A helical minibinder for a bacterial protein phosphatase

A surface made of loops and short strands poses a mixed problem in recognition. It presents nonpolar side chains, charged groups and stretches of exposed backbone side by side, and a helical partner, whose own backbone is largely occupied with internal hydrogen bonds, must answer them mainly with side chains. The target here, a protein serine/threonine phosphatase from Herpetosiphonaceae, presents such a surface to a minibinder of 83 residues. All structures and binding effects described are computed predictions, and none has been measured.

Target sequence: MRLNWSAQTRSKYGQSVSGDGYAVIESQNSILIAVIDGLGGGAEAAKPTKLALEELHQHATRPLKELIERCHKALHGTRGAVIGLLRLEFDHLRASYIGVGNIGIHVISDRVIKPISKNGILGHNQLPSLLEMTYTFNLGDIFVLYSDGISTRMITDSALHHAIENPEALAISLMERYGKTTDDVTILIAQTQ

Starting binder: MTENMTVEEKILFLYDLLDRVEGGENETAMARMKANGITLEDMKARSEEIVRLYQKSQETGDDSYLKQIKKLFADLVKKVLGQ

The predicted pose of the binder on its target:
Amino acid sequence: MRLNWSAQTRSKYGQSVSGDGYAVIESQNSILIAVIDGLGGGAEAAKPTKLALEELHQHATRPLKELIERCHKALHGTRGAVIGLLRLEFDHLRASYIGVGNIGIHVISDRVIKPISKNGILGHNQLPSLLEMTYTFNLGDIFVLYSDGISTRMITDSALHHAIENPEALAISLMERYGKTTDDVTILIAQTQ
Amino acid sequence: MTENMTVEEKILFLYDLLDRVEGGENETAMARMKANGITLEDMKARSEEIVRLYQKSQETGDDSYLKQIKKLFADLVKKVLGQ
């Protein structure tokens, strides 16, 4: 197993359906990881998220820029979505990231891995220029992706400084402490091994 | 001031400028690019070079890459925006 991971997601108060989603898709030499935040609320927000996830599952090994272009096209006519899209390649220990919008990414590593995201919304107008950033990672590095329903204070939590024994328990705890009730909330924690 | 921008802010600035030029939203920049012989492809390549240098700076800890970024950014902004 190359990844020890968990994701937790929760709809905002008063909604039975979350507009957020995530994917962890294993291929022979890589793992594709995504967090998606569909715009709007309830079913309107869930629709673009579902469409984007379908594209990612169907085309998981395609270049990241192509995946984003496919999602953008598929989301035309919807309320749109924002995405954080990460690929981990284990042959060369390479992490590649494209962010469109405000999905957060935080990496705990001895290396400097601080991808930046460009503003934008998939499905709206022209697709913005895509900023793909590529890094070398170490085995044991921890990648945290989260929607804006998580307080950014989360990244200073001391629990993220320890070896992750149980990603599920950690994700639940961070959700409880930092998740806003006024938003759909998603946190994905992945430790490479 | 652009002199006080972090490298990350410089990168985001260039990618936003790319979008405006590609979308036809900045006619003055397009005219300057034409006058200076800079195509949209050249501008994309220069922006990608700045990203690559930033990644090397992070990987190596070598501040010489930051100096190269500063010069490339200033040159590109001058040629595209006239400062």

At the outset, helix 1 of the binder lays Glu8, Ile11, Leu12 and Tyr15 across a patch that includes target Ile116, Lys118 and Leu131, while its Asp19 meets target Lys118 and Ser129. Helix 3 brings Val51, Tyr54, Gln55 and Gln58 against target Leu131, Met133, Thr134 and Val112. Each mutant is made from the best design so far, the incumbent, and compared with it.

1. The predicted verdict on E22F is much weaker binding. Binder Glu22, on helix 1, only grazes target Ser129, yet with phenylalanine there the complex cannot be modelled reliably. So slight a contact does not explain the loss, though an aromatic ring may be ill suited to this polar edge of the site.

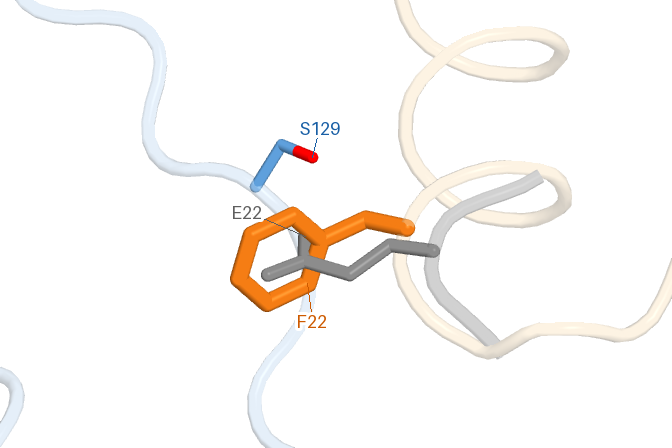
E22F overlaid on the incumbent's pose near target Ser129, with the old side chain gray, the new one orange and the target blue. Dashes in these pictures mark polar contacts in a single prediction; the text goes by what most predictions agree on, which may be fewer bonds.

2. As for G23D, the mutant is predicted to bind about as well as the incumbent. Gly23, on binder helix 1, has no lasting contact with the target, and aspartate merely brushes target Gln126. The position appears peripheral, and the swap is not kept.

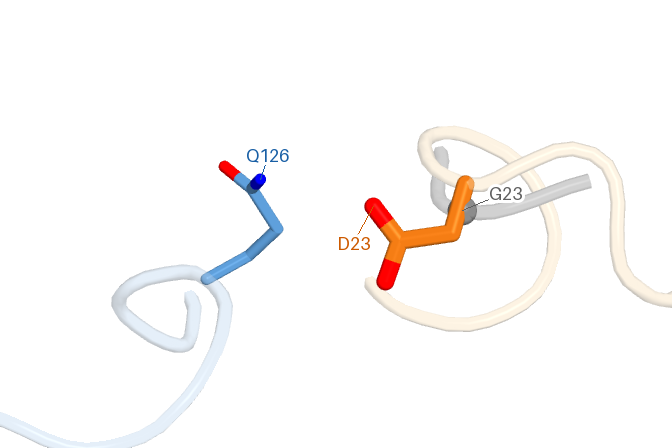
G23D beside target Gln126.

3. The swap is E22R, and the computed hold on the target is tighter. Where glutamate skimmed target Ser129, binder Arg22 donates a hydrogen bond to the backbone of target Leu127. Arginine's reach and donor groups plausibly suit an exposed loop carbonyl, which neither glutamate nor phenylalanine can satisfy. This mutant becomes the incumbent.

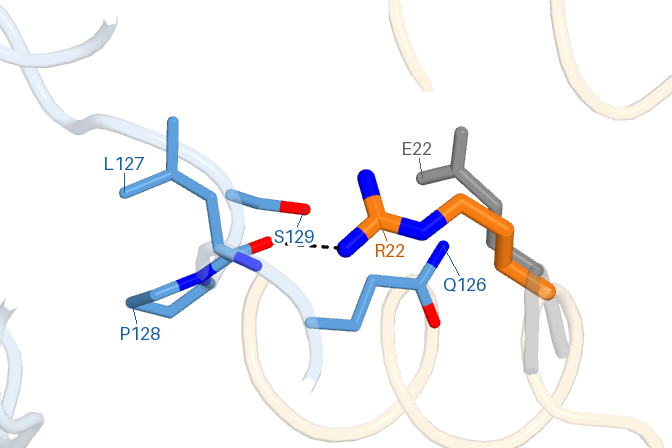
E22R with the target loop from Gln126 to Ser129.

4. The E59R mutant's engagement with the target is expected to fade sharply. Binder Glu59, on helix 3, makes only glancing contact with target Thr136, and the arginine mutant has no dependable bound arrangement. A positive charge may be unwelcome here, but that contact alone does not show why.

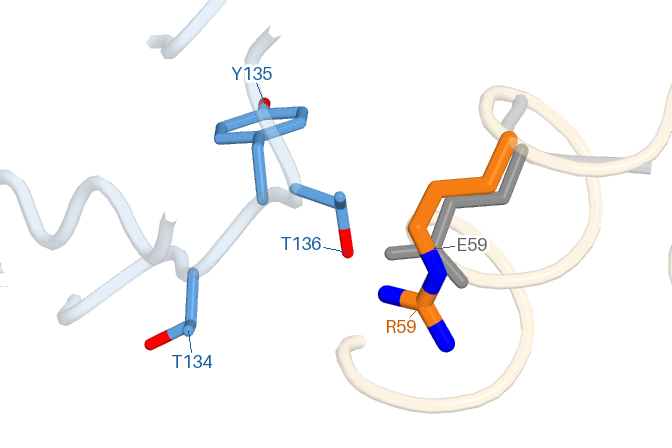
E59R overlaid on the incumbent's pose, with target Thr134, Tyr135 and Thr136.

5. For Q55E, the verdict is that modelled binding worsens greatly. Gln55, on binder helix 3, rests against target Met133 and Thr134 and hydrogen-bonds to the Thr134 backbone, whereas the mutant cannot be placed with confidence. Glutamate has nearly the same shape, so the likely trouble is the loss of the amide donor or the arrival of a charge against the strand.

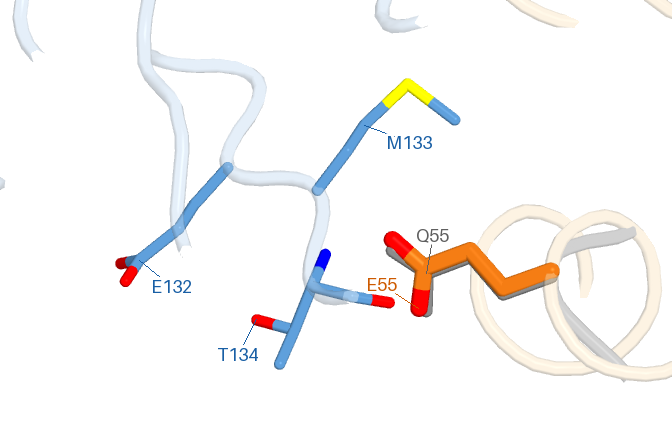
Q55E overlaid on the incumbent's pose, with target Glu132, Met133 and Thr134.

6. With Q55N, the binder is predicted to grip far more tightly. Its Asn55 keeps glutamine's contacts and adds a hydrogen bond to the backbone of target Glu132, suggesting that the shorter amide better matches the backbone spacing. The neighbours also adjust: binder Tyr54 and Gln58 settle against target Tyr135, Tyr54 with a hydrogen bond. Gln58 leaves target Val112, and binder Glu48 loses a salt bridge to target Lys65. Asn55 joins Arg22 in the incumbent.

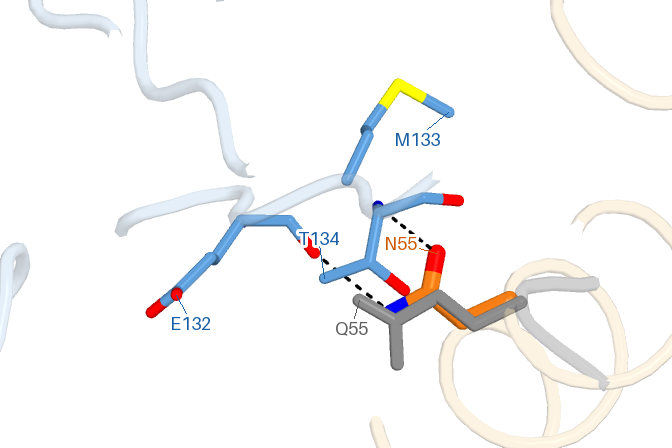
Q55N, with the earlier binder overlaid on the new pose, beside target Glu132, Met133 and Thr134.

7. The swap D19W makes the computed hold much looser. Binder Asp19, on helix 1, forms a salt bridge with target Lys118 and hydrogen-bonds to the side chain and backbone of target Ser129. Tryptophan trades this network for contact with target Gln126 and Pro128, while binder Leu12 parts from target Lys118 and binder Tyr15 from target Leu130. Bulk seems a poor substitute for a well-placed carboxylate.

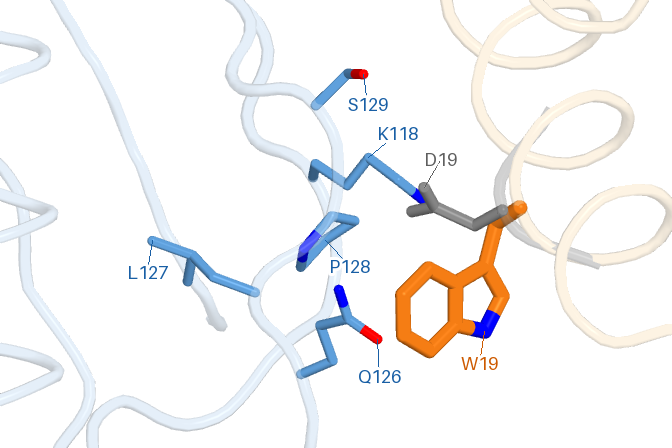
D19W with target Lys118 and the loop from Gln126 to Ser129.

8. The E59I mutant's engagement is expected to remain about steady. In the present incumbent, binder Glu59 forms a salt bridge with target Arg94, hydrogen-bonds to Thr134 and lies against Thr134 and Tyr135. Isoleucine leans on Arg94 and Thr134 and preserves the hydrogen bond from its own backbone to target Thr136. Nonpolar contact apparently compensates for the lost polar bonds. Glu59 stays.

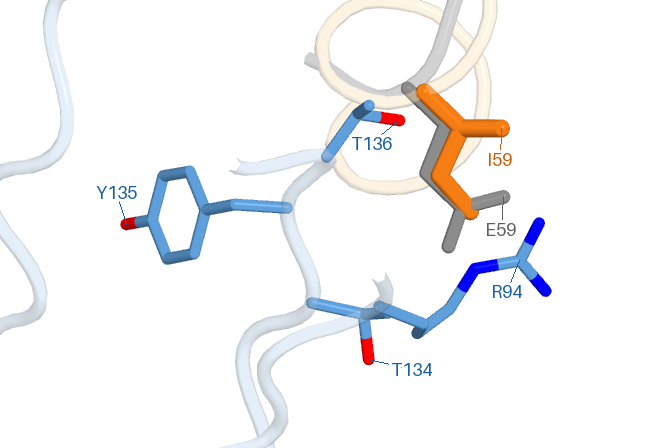
E59I with target Arg94, Thr134, Tyr135 and Thr136.

9. The verdict on N55H is a steep fall in predicted binding. Binder Asn55 spans the backbone of target Glu132 and Thr134, and with histidine no trustworthy complex emerges. Imidazole can form hydrogen bonds, but the larger, rigid ring probably cannot present them where the small amide does.

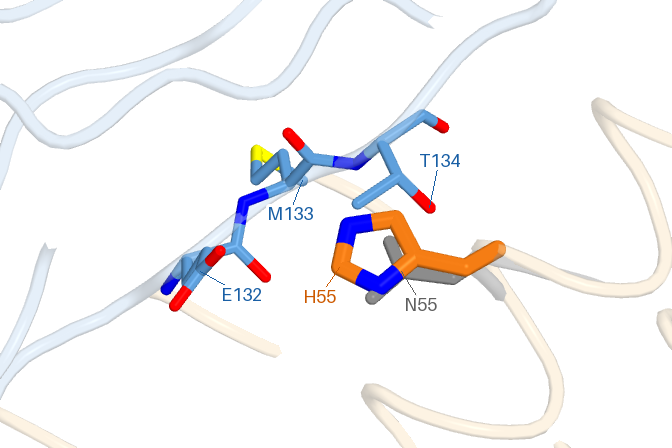
N55H overlaid on the incumbent's pose, with target Glu132, Met133 and Thr134.

10. In the case of L18K, the mutant is modelled as binding far more loosely. Either residue at this helix 1 position scarcely reaches target Ser129, although on helix 3 binder Glu59 loses its close fit against target Thr134. These contacts leave the size of the effect unexplained. Leucine may help support the binder's own fold.

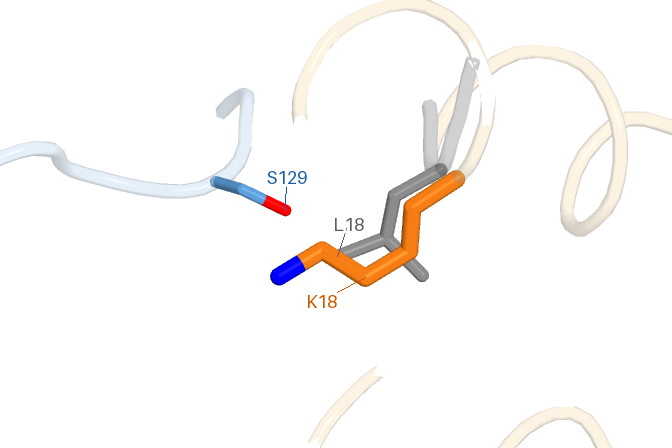
L18K near target Ser129.

11. The swaps L12M, Y15W and E59K come together, and the computed hold is much looser. In the incumbent, Leu12 covers target Ile116 and Lys118, Tyr15 lies along target Lys118 and Ser129 through Leu131, and Glu59 pairs with target Arg94. The mutant finds no convincing placement. Crowding on helix 1 and repulsion between lysine and Arg94 are both plausible, but no single swap can be blamed.

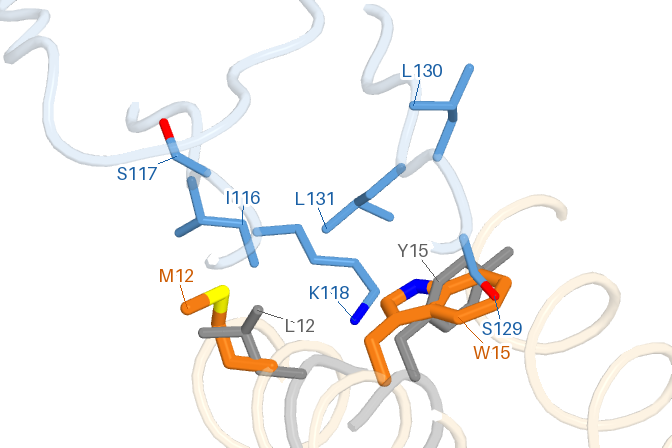
Y15W and L12M with target Ile116 to Lys118 and Ser129 to Leu131.

12. Engagement by the D19N mutant is expected to weaken severely. Binder Asp19 links target Lys118 and Ser129, and with asparagine the bound geometry becomes uncertain. This swap preserves size while removing charge and turning an acceptor into a donor. Taken with D19W, it suggests that the carboxylate itself is what the site recognizes.

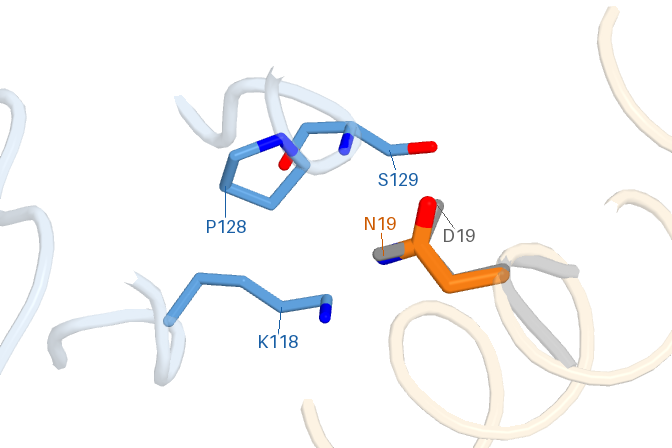
D19N overlaid on the incumbent's pose, with target Lys118, Pro128 and Ser129.

13. The joint verdict on D16N, R20E and E59I is improved predicted binding. On binder helix 1, position 16 exchanges a salt bridge with target Lys118 for a hydrogen bond, and position 20 has no persistent target contact before or after. Ile59 again replaces the ion pair to target Arg94 with close contact. E59I alone was neutral, which points to the helix 1 swaps or to the combination. All three enter the incumbent.

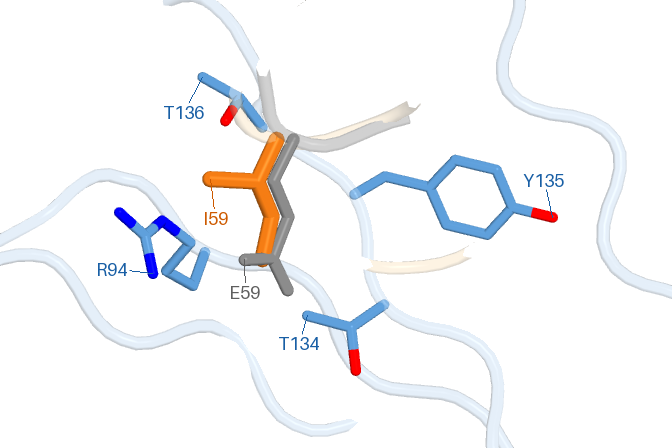
E59I, one of the three swaps, with target Arg94 and Thr134 to Thr136.

14. As for L12V, predicted binding roughly matches the incumbent's. Valine on helix 1 still meets target Ile116 and Lys118. Binder Glu8 gains contact with target Met133, binder Asn16 moves from target Lys118 to Asn119, and binder Ile59 loses its backbone hydrogen bond to target Thr136. The gains and losses appear to cancel, and Leu12 is retained.

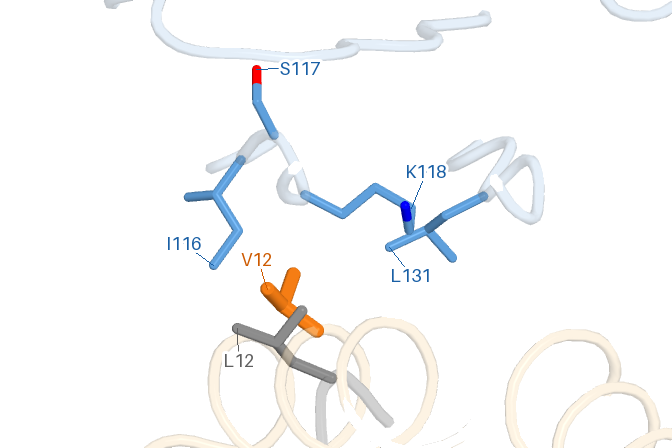
L12V with target Ile116, Ser117, Lys118 and Leu131.

15. The swap is I59G, and the modelled hold is far looser. Binder Ile59 fits against target Arg94 and Thr134, whereas glycine retains only a faint contact with target Thr136. Glutamate and isoleucine both occupy this space, so the cost probably comes from emptying it, perhaps compounded by glycine's tendency to destabilize helices.

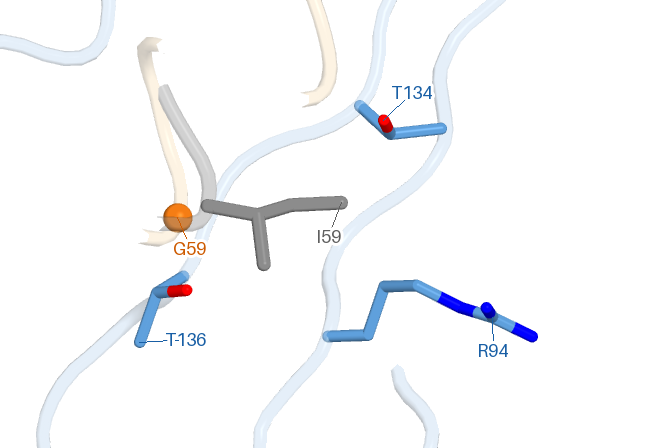
I59G with target Arg94, Thr134 and Thr136.

16. The Q58N mutant's engagement is expected to change little. Like glutamine, asparagine at this helix 3 position sits against target Tyr135, and it adds a hydrogen bond to the backbone of target Thr134. The new bond may do no more than repay the cost of displacing water. Gln58 remains.

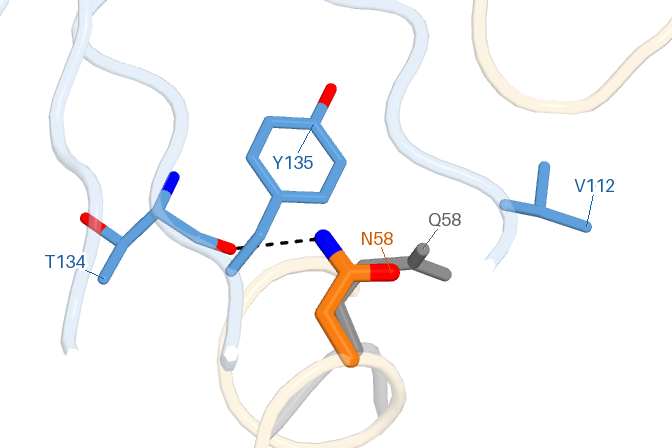
Q58N with target Val112, Thr134 and Tyr135.

17. The predicted verdict on N16D is weaker binding. Binder Asn16 hydrogen-bonds to target Lys118, and aspartate restores the earlier salt bridge. This reversal isolates position 16 and favors the neutral amide, at least alongside binder Glu20 and Ile59. With binder Asp19 already paired to Lys118 and Glu20 a helical turn away, another carboxylate may crowd too much negative charge together. Asn16 is kept.

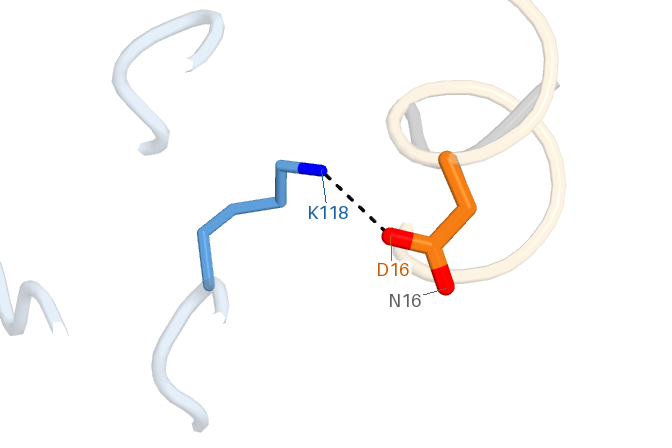
N16D beside target Lys118.

The best design overall is mutant 13, which carries D16N, R20E, E22R, Q55N and E59I. It is predicted to bind far better than the starting binder, and its interface is modelled with confidence.

Final binder: MTENMTVEEKILFLYNLLDEVRGGENETAMARMKANGITLEDMKARSEEIVRLYNKSQITGDDSYLKQIKKLFADLVKKVLGQ

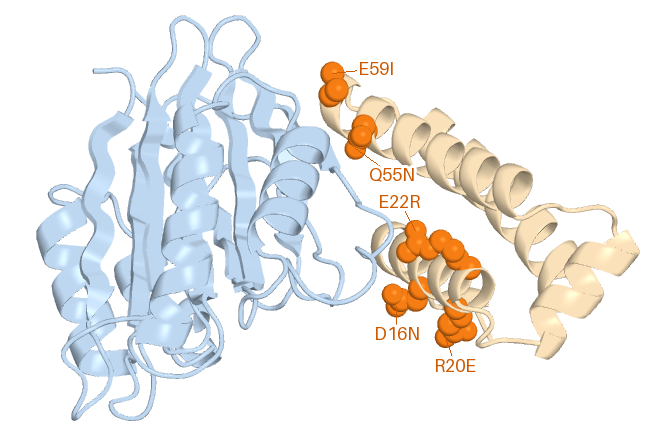
The final complex, with the target pale blue, the binder pale orange and the side chains that differ from the start as orange spheres.

The predictions favor a binder that covers the target's nonpolar side chains and supplies closely fitted partners for its exposed backbone. Binder Glu8, Ile11, Leu12, Tyr15, Val51, Tyr54 and Gln58 provide the cover over target Ile116, Leu131, Met133 and Tyr135, with valine tolerated at 12 and asparagine at 58. On helix 1, the preferred polar groups are a carboxylate at 19 for target Lys118 and Ser129, a neutral amide at 16 for the same lysine, and arginine at 22 for the target Leu127 backbone. On helix 3, position 55 does best with the short amide of asparagine, facing the backbone of target Glu132 and Thr134, and position 59 accepts isoleucine or glutamate against target Arg94 and Thr134.

The predictions disfavor replacing binder Asp19, even with asparagine, and placing lysine at 18, phenylalanine at 22, glutamate or histidine at 55, or arginine or glycine at 59. They also caution against adding a salt bridge for its own sake, since at position 16 the neutral partner is expected to serve better.